# Editing a minibinder against a KANL3/Tex30 hydrolase-like protein

Target, a KANL3/Tex30 alpha/beta hydrolase-like domain-containing protein from Actinomycetes: MTVAEAVGSALGIPVLRLDFPARLAGRRAPDRAPVAVAHVHEQAAAFCAEHRIEPDALLLGGRSYGGRMCSMAVAEGLPCAGLALLSYPLHPPGKPERLRVEHFGALVVPVLWVSGERDPFGRPDEVDAHVGAIPGPVTRVHLPGAHDVRGKDAEVAAAVVDWAARL

Starting binder, 79 residues: PRRRRRRFRNGRLAALLFAGDSGSEYYRYQILFYEAVKSGASTDRIRRVARELQAFIDESEYNDDVEDALEMLRDYLDA

Predicted complex (target, then binder):
């Protein structure tokens, strides 16, 4: 069971597992950020309309690249109840000066940040140095592991459920 | 029972939109490359991983992630 499915089951809510245009077209490389971010806006609006969901009752989340694109959509004004960032790629490995944080000041919703302790895309101390720019309340969860934290799906899902219950 | 139970079941949260990890293979090759260089892996292994990362870059439209990965490869391959 995926993290998304486990969270949806535990909370008793419908889940949209969003795929980006490049993946839907059979390409393995990611879209340009403007294309991916626009897709998040479109799919969120369509999902809310289809299920008659108020946008401020939508929980948004994503892993790695997907979470980053969701955060950029929220920074552009996409309404949501909270944003779960799983393994957010703070900077490229070995390039800590290439920070992907310019939009953090616009994140005014509750944020969950789950990251692996050995993640070369952002160590816990680096994450701690930058999440303070996020005006919304931030919950930090550190897990053993690197970027993929793949063997920890149950722990990640539990962290999301616990955080969501407090919103 | 408290309003937390009510909120949890039918309160503020009505749905989840979860964006998958579309870039996971791309970032995995970046990690493999970085870790191979950092750990002092053989030149042959580093070059094999570099070729896989380059192949992903070649399939990509230009973006910030592509530029960062190209810089990483250029720094190594020109050394």

At the site, binder strand 15–19 lies between target strands 15–18 and 58–63, pairing with both backbones. The binder's helices meet target loops around R28, P93 and F121, and its acidic last helix faces target R68, K95, R98 and R100.

All structures and binding changes here are computed by a model, not measured. Each variant is built on the baseline, the best design so far, and compared with it. Residues belong to the binder unless labelled as the target's.

## Variant 1

What happens when the starting binder takes A19->K, E25->R and Q30->N?

Result: Predicted affinity is far lower, and the edits are dropped. The model cannot place this binder reliably, so only the old contacts offer clues. A19 sits against target F20 and G66, where lysine may not fit. E25 forms a salt bridge with target R28, which arginine would repel. Q30 only grazes the target. No single edit can be blamed.

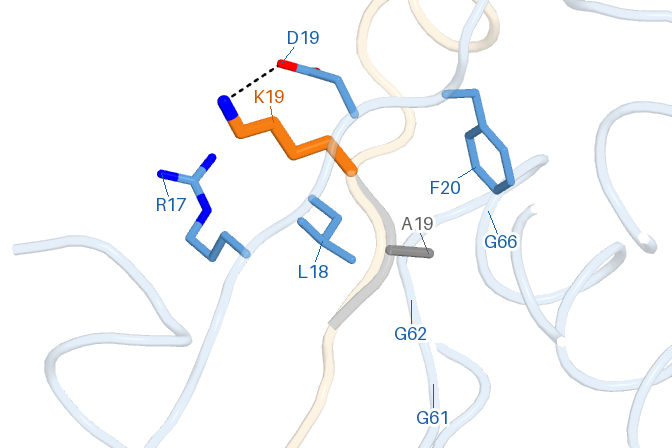
A19->K near target F20, G61 and G66, with the old side chain gray, the new one orange and target residues blue. In every panel, a dashed line is a polar contact in that particular model; the discussion ignores those that don't recur across predictions.

## Variant 2

How does the binder fare with F8->L, L17->A and F56->V?

Result: Predicted affinity is higher, and this becomes the baseline. Strand residue A17 gives up leucine's packing on target L18 and A44 but still bonds to the backbone of target L59 and G61. In the second helix, V56 touches target A29 as well as R28, while loop residue 8 loses target A165. Smaller side chains may let the binder settle better, though their separate effects are unknown.

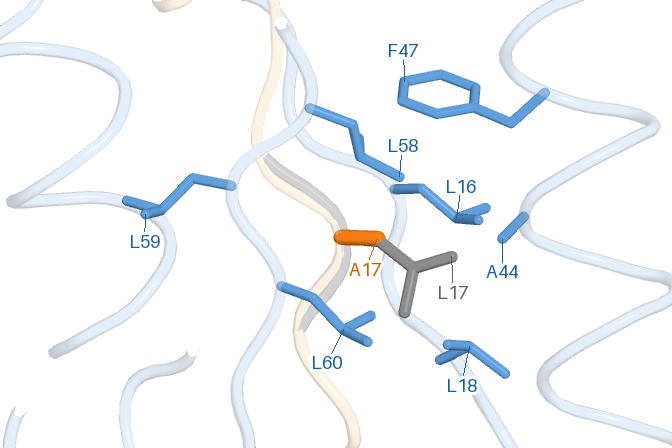
L17->A among target L16, L18, A44 and L58.

## Variant 3

What follows from R6->L, F18->L, S60->G and D78->N?

Result: The variant has higher predicted affinity and replaces the baseline. Unlike arginine, L6 holds steadily to target L11 and A164, a nonpolar patch, and forms a backbone hydrogen bond with target L11. L18 keeps its strand pairing and packing on target A4 and G61, losing target G62 and L86. Nearby, L8 and R9 gain contacts as L13 loses its own. G60 and N78 make no lasting contact, so the rearranged N-terminal loop is a plausible, unproven source of the gain.

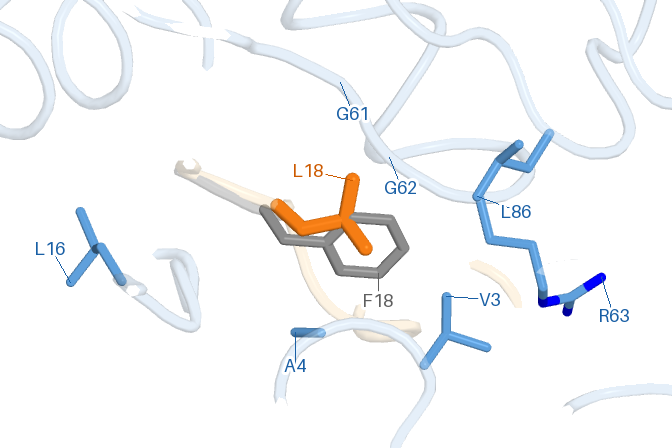
F18->L beside target A4, G61, G62 and L86.

## Variant 4

What do R3->P and Y26->L do together?

Result: They give higher predicted affinity, and both join the baseline. P3 rests on target A10, where arginine only brushed target G12. In the first helix, L26 still packs on target P30 but cannot make tyrosine's hydrogen bond to the backbone of target R28. Neighboring E25 gains a salt bridge with that arginine, which may compensate. Either edit could be responsible.

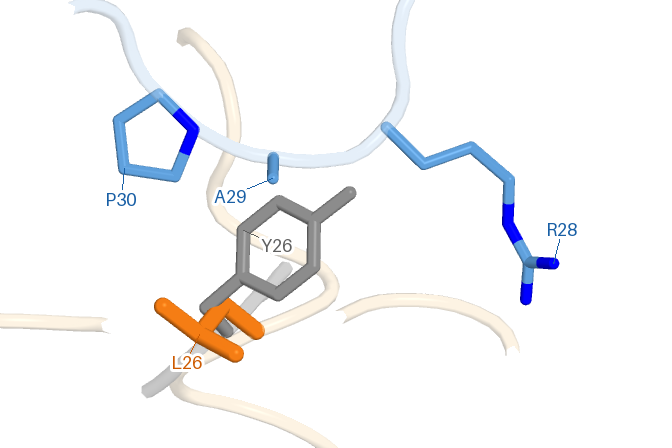
Y26->L next to target R28, A29 and P30.

## Variant 5

How do R5->H and D75->K affect binding?

Result: Predicted affinity is about the same, so the baseline stays. H5 loses arginine's packing along target G12, I13 and P14. In the last helix, K75 trades a salt bridge with target K95 for a hydrogen bond to the backbone of target G94. That new bond may offset the losses, or the old contacts may matter little.

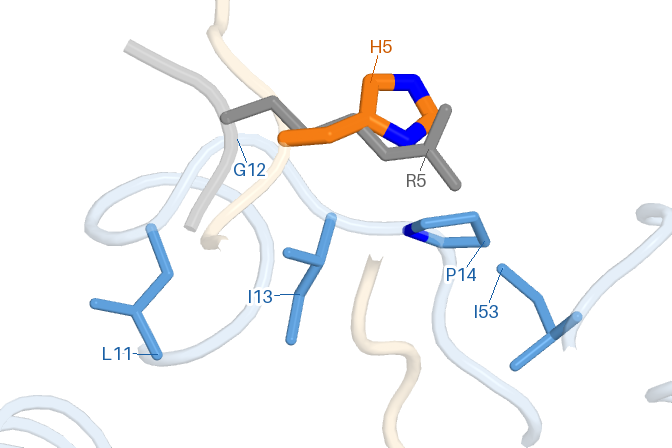
R5->H near target L11, G12, I13 and P14.

## Variant 6

What is the effect of E59->R alone?

Result: There is little change in predicted affinity, and the edit is not kept. E59, in the second helix, packs on target R28 and forms a salt bridge with it; R59 hardly reaches it. The bridge appears dispensable, perhaps because E25 also pairs with that arginine.

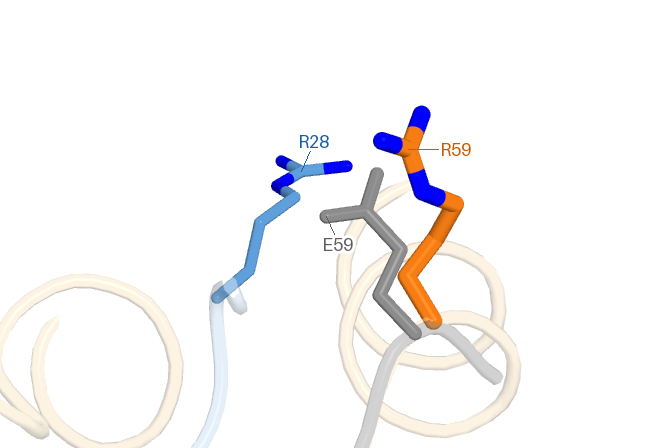
E59->R beside target R28.

## Variant 7

What comes of R4->I, D21->S, E59->S and D75->E?

Result: Predicted affinity holds roughly level, as does the baseline's place as best. S21, just past the strand, touches target R63 without aspartate's salt bridge. S59 gives up the bridge to target R28, but E52 forms one, possibly standing in. E75 preserves the pairing with target K95, and position 4 stays peripheral.

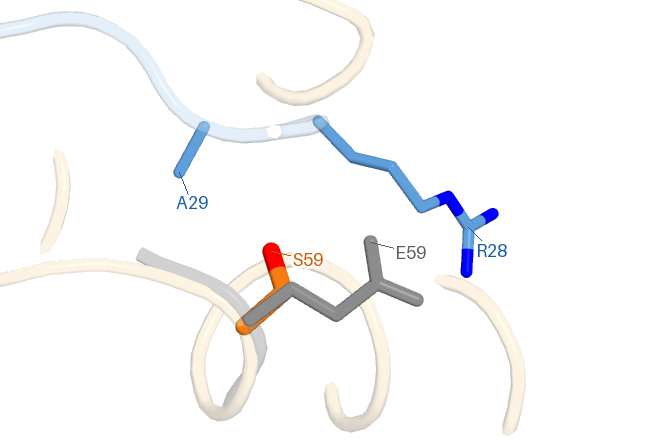
E59->S near target R28 and A29.

## Variant 8

How does the binder respond to A17->E, E25->D and Y29->F?

Result: This variant's predicted affinity is close to the baseline's, and it is set aside. E17 keeps the strand pairing and reaches target L18, A44, F47 and L60. The added packing may be cancelled by the cost of placing a charge among nonpolar residues. D25 retains the salt bridge to target R28, which position 29 still only skims.

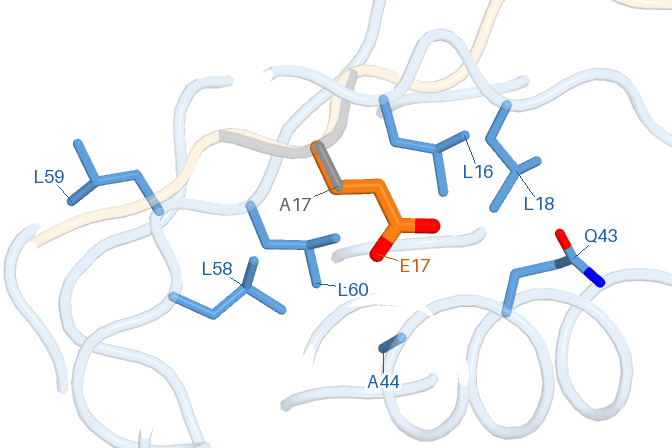
A17->E among target L16, L18, A44 and L60.

## Variant 9

What does V56->Q do by itself?

Result: It lowers predicted affinity, so valine stays. Q56 still touches target R28 but no longer A29, and the salt bridge from E25 to target R28 disappears. A compact nonpolar side chain probably supports this target loop better than a longer, polar one.

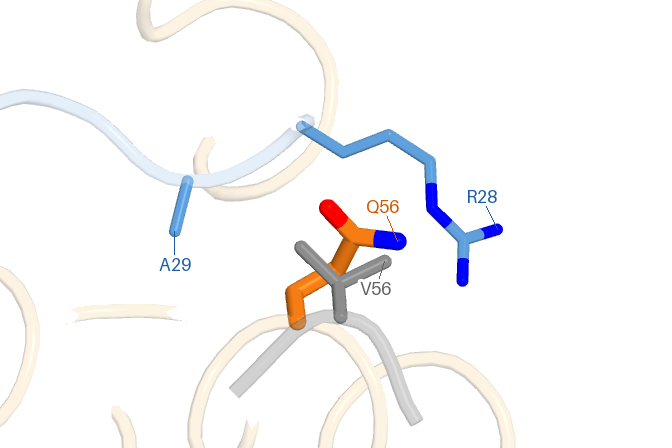
V56->Q against target R28 and A29.

## Variant 10

What happens with G23->L, E59->Y and D68->M?

Result: Predicted affinity is lower, and none is carried forward. Loop residue L23 reaches target H147, while Y59 loses the bridge to target R28. In the last helix, M68 packs on target P92 and R98 but forfeits salt bridges to target R98 and R100; E71 also loses target K95. Since other edits at 59 are tolerated, the lost charge at 68 or the bulk at 23 seems a likelier cause.

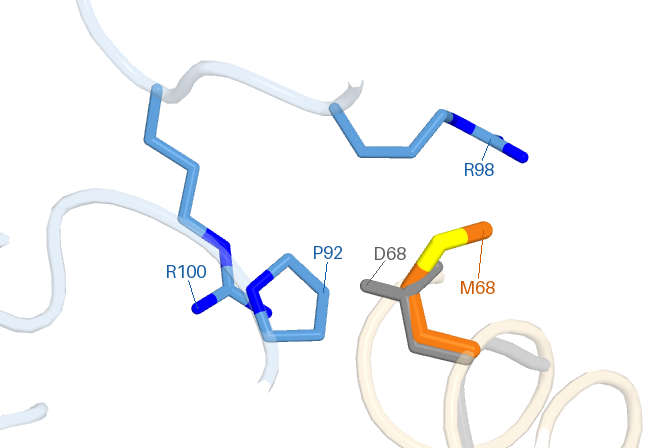
D68->M near target P92, R98 and R100.

## Variant 11

How does G23->A fare alone?

Result: Predicted affinity is higher, making this the new baseline. Glycine scarcely meets target P30, whereas alanine packs on both target P30 and Y65. Its methyl group probably fills a small gap and may steady the loop. The leucine tried earlier contacts target H147 instead, suggesting that size matters here.

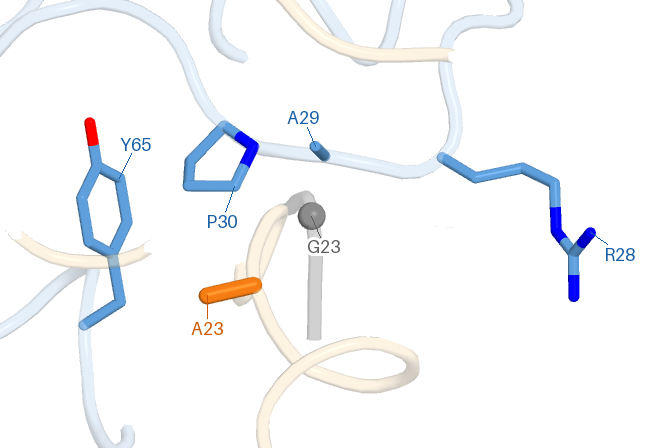
G23->A beside target P30 and Y65.

## Variant 12

What does L13->P change?

Result: Predicted affinity barely moves, and the baseline stands. In the loop before the strand, P13 packs on target L59 and L167, where leucine made only glancing contacts with target I53 and A57. A14 gains a backbone bond to target A57, but L6 loses its hold on target L11 and A164. The gains and losses seem to cancel.

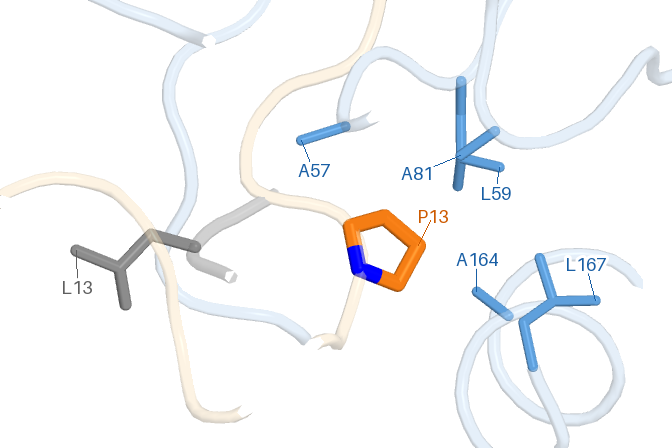
L13->P near target A57, L59 and L167, with the old binder laid onto the new pose.

## Variant 13

What follows from L8->M, R9->A, A15->M and E59->I?

Result: The combination has lower predicted affinity and is discarded. M8 loses packing on target A57 and L167, and A9 loses the hydrogen bonds to target R166 and L167. M15 switches its backbone partners from target A57 and L59 to target P14 and L16, suggesting a shifted strand. I59 touches target R28 without a salt bridge. The loosened loop and altered pairing are both plausible causes.

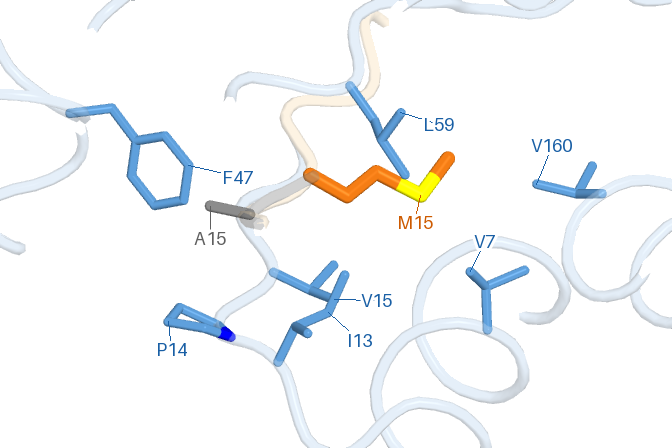
A15->M among target V7, P14, F47 and L59.

## Variant 14

How do A14->P and S22->G perform?

Result: Predicted affinity is essentially unchanged, and neither is adopted. P14, at the strand's entrance, packs on target I13 and L59, which alanine does not, but A15 loses its backbone bond to target A57. G22 gives up packing on target F20, while A19 and D21 gain hydrogen bonds to target R63 and S64. These trades appear to balance.

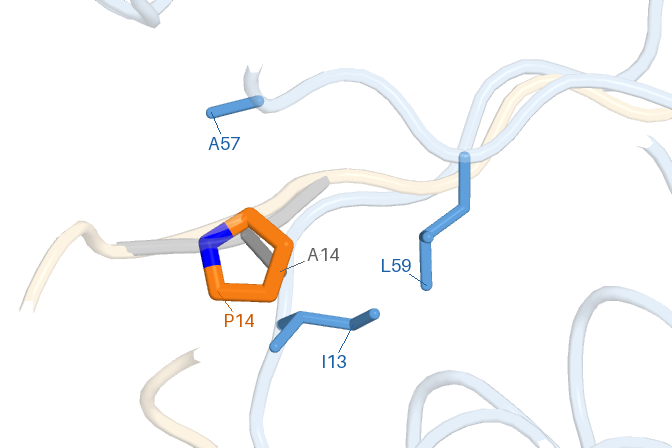
A14->P beside target I13, A57 and L59.

## Variant 15

What is the outcome of A19->S, Y34->H and D68->Y?

Result: Predicted affinity is lower, so the baseline remains. S19 keeps alanine's contacts and adds a hydrogen bond to the backbone of target G66, though burying a hydroxyl can be costly. In the first helix, H34 keeps target P93 but loses G94 and P120. Y68 packs on target R98 and R100 without salt bridges. This echoes the loss with M68, although neither edit is tested alone.

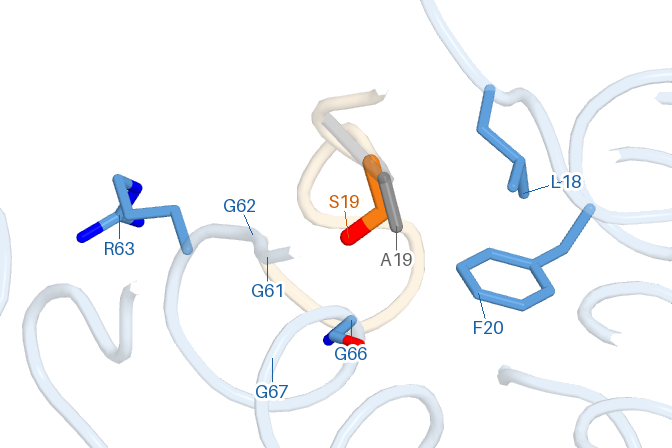
A19->S among target L18, F20, G61 and G66.

## Variant 16

What do G20->S, S22->G and Y62->E produce?

Result: Predicted affinity stays near the baseline's, and the edits are left out. At the strand's exit, S20 keeps its backbone pairing with target L18 and adds hydrogen bonds to target L18 and D19. G22 again loses packing on target F20, and position 62 remains at the edge of target R32. The new bonds may merely replace bonds to water.

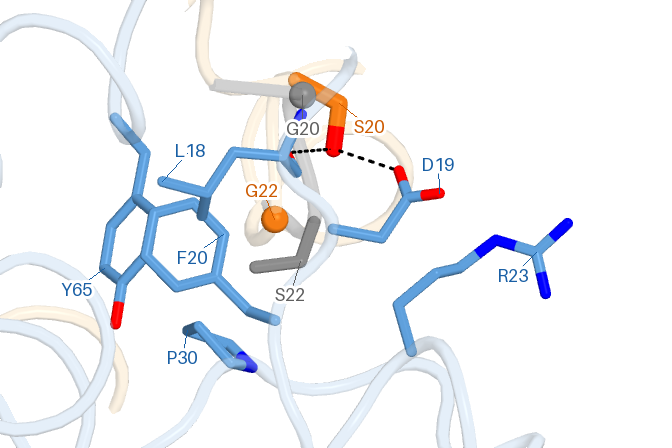
G20->S and S22->G near target L18, D19 and F20.

## Variant 17

How does the binder fare with R4->N, A14->P and G20->S?

Result: The model predicts about the same affinity, leaving the baseline in place. P14 repeats its trade of new packing for A15's backbone bond, and S20 again bonds to target L18 and D19. N4 only brushes target L11. Even with S22 intact, the added contacts bring no net gain, and they do not reveal why.

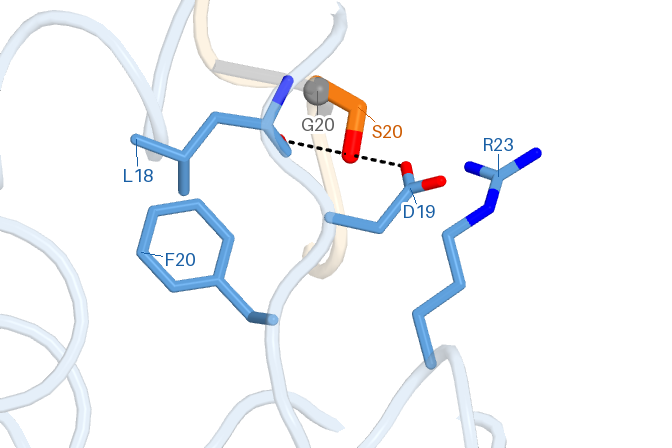
G20->S next to target L18 and D19.

## Variant 18

What happens with A14->P and F33->L?

Result: Predicted affinity shows no real change, and the baseline is retained. Position 33, in the first helix, has no stable target contact with either residue. P14 again packs on target I13 and L59 as A15 loses its bond to target A57. Proline here looks like an even exchange.

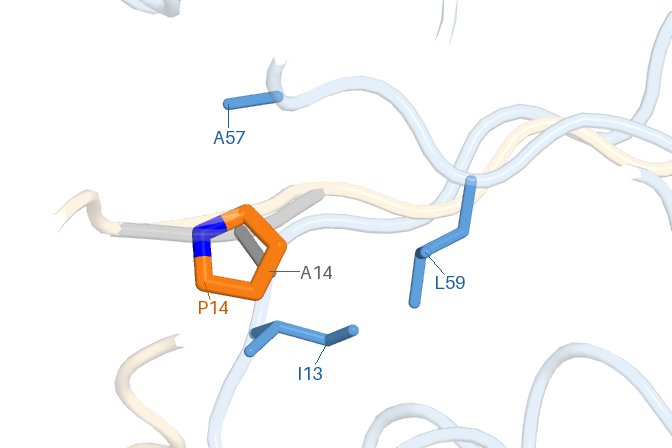
A14->P near target I13, A57 and L59.

## The best design

Variant 11 is the best overall, with far higher predicted affinity than the start and a confidently modelled interface. It carries R3->P, R6->L, F8->L, L17->A, F18->L, G23->A, Y26->L, F56->V, S60->G and D78->N.

Final sequence: PRPRRLRLRNGRLAALALAGDSASELYRYQILFYEAVKSGASTDRIRRVARELQAVIDEGEYNDDVEDALEMLRDYLNA

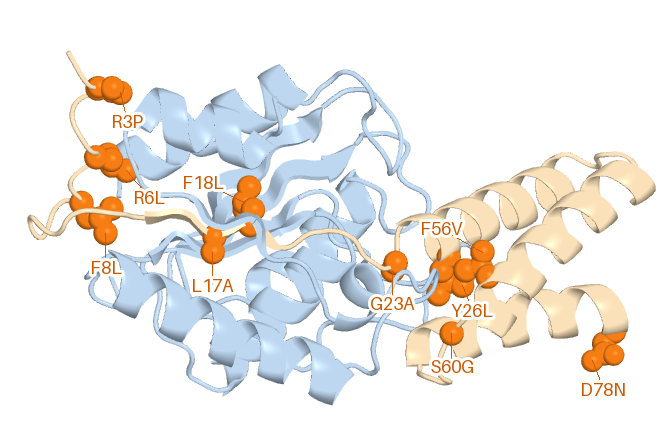
The whole final complex, with the target pale blue, the binder pale orange and side chains that differ from the start as orange spheres.

## What this target wants

The predictions favor a binder strand at 15–19 paired with both target strands, with alanine at 15 and 19 and leucine at 16 and 18; position 17 is more permissive. Ahead of it, they favor L6 and L8 on nonpolar target patches and R9 bonded to the backbone of target R166 and L167.

The clearest preferences, from single edits, are alanine over glycine at 23, against target P30 and Y65, and valine over glutamine at 56, by target R28. The best design also sets Y27, I31 and Y34 on the target's proline-rich and aromatic surface. Acids at 25 and 68 appear favored opposite target R28, R98 and R100, whereas those at 59 and 75 seem replaceable.

The predictions argue against a polar side chain like glutamine at 56. Less certainly, since these edits come in groups, they disfavor enlarging 15 or 19, going as large as leucine at 23, trimming R9 or Y34, reversing the charge at 25 and removing it at 68.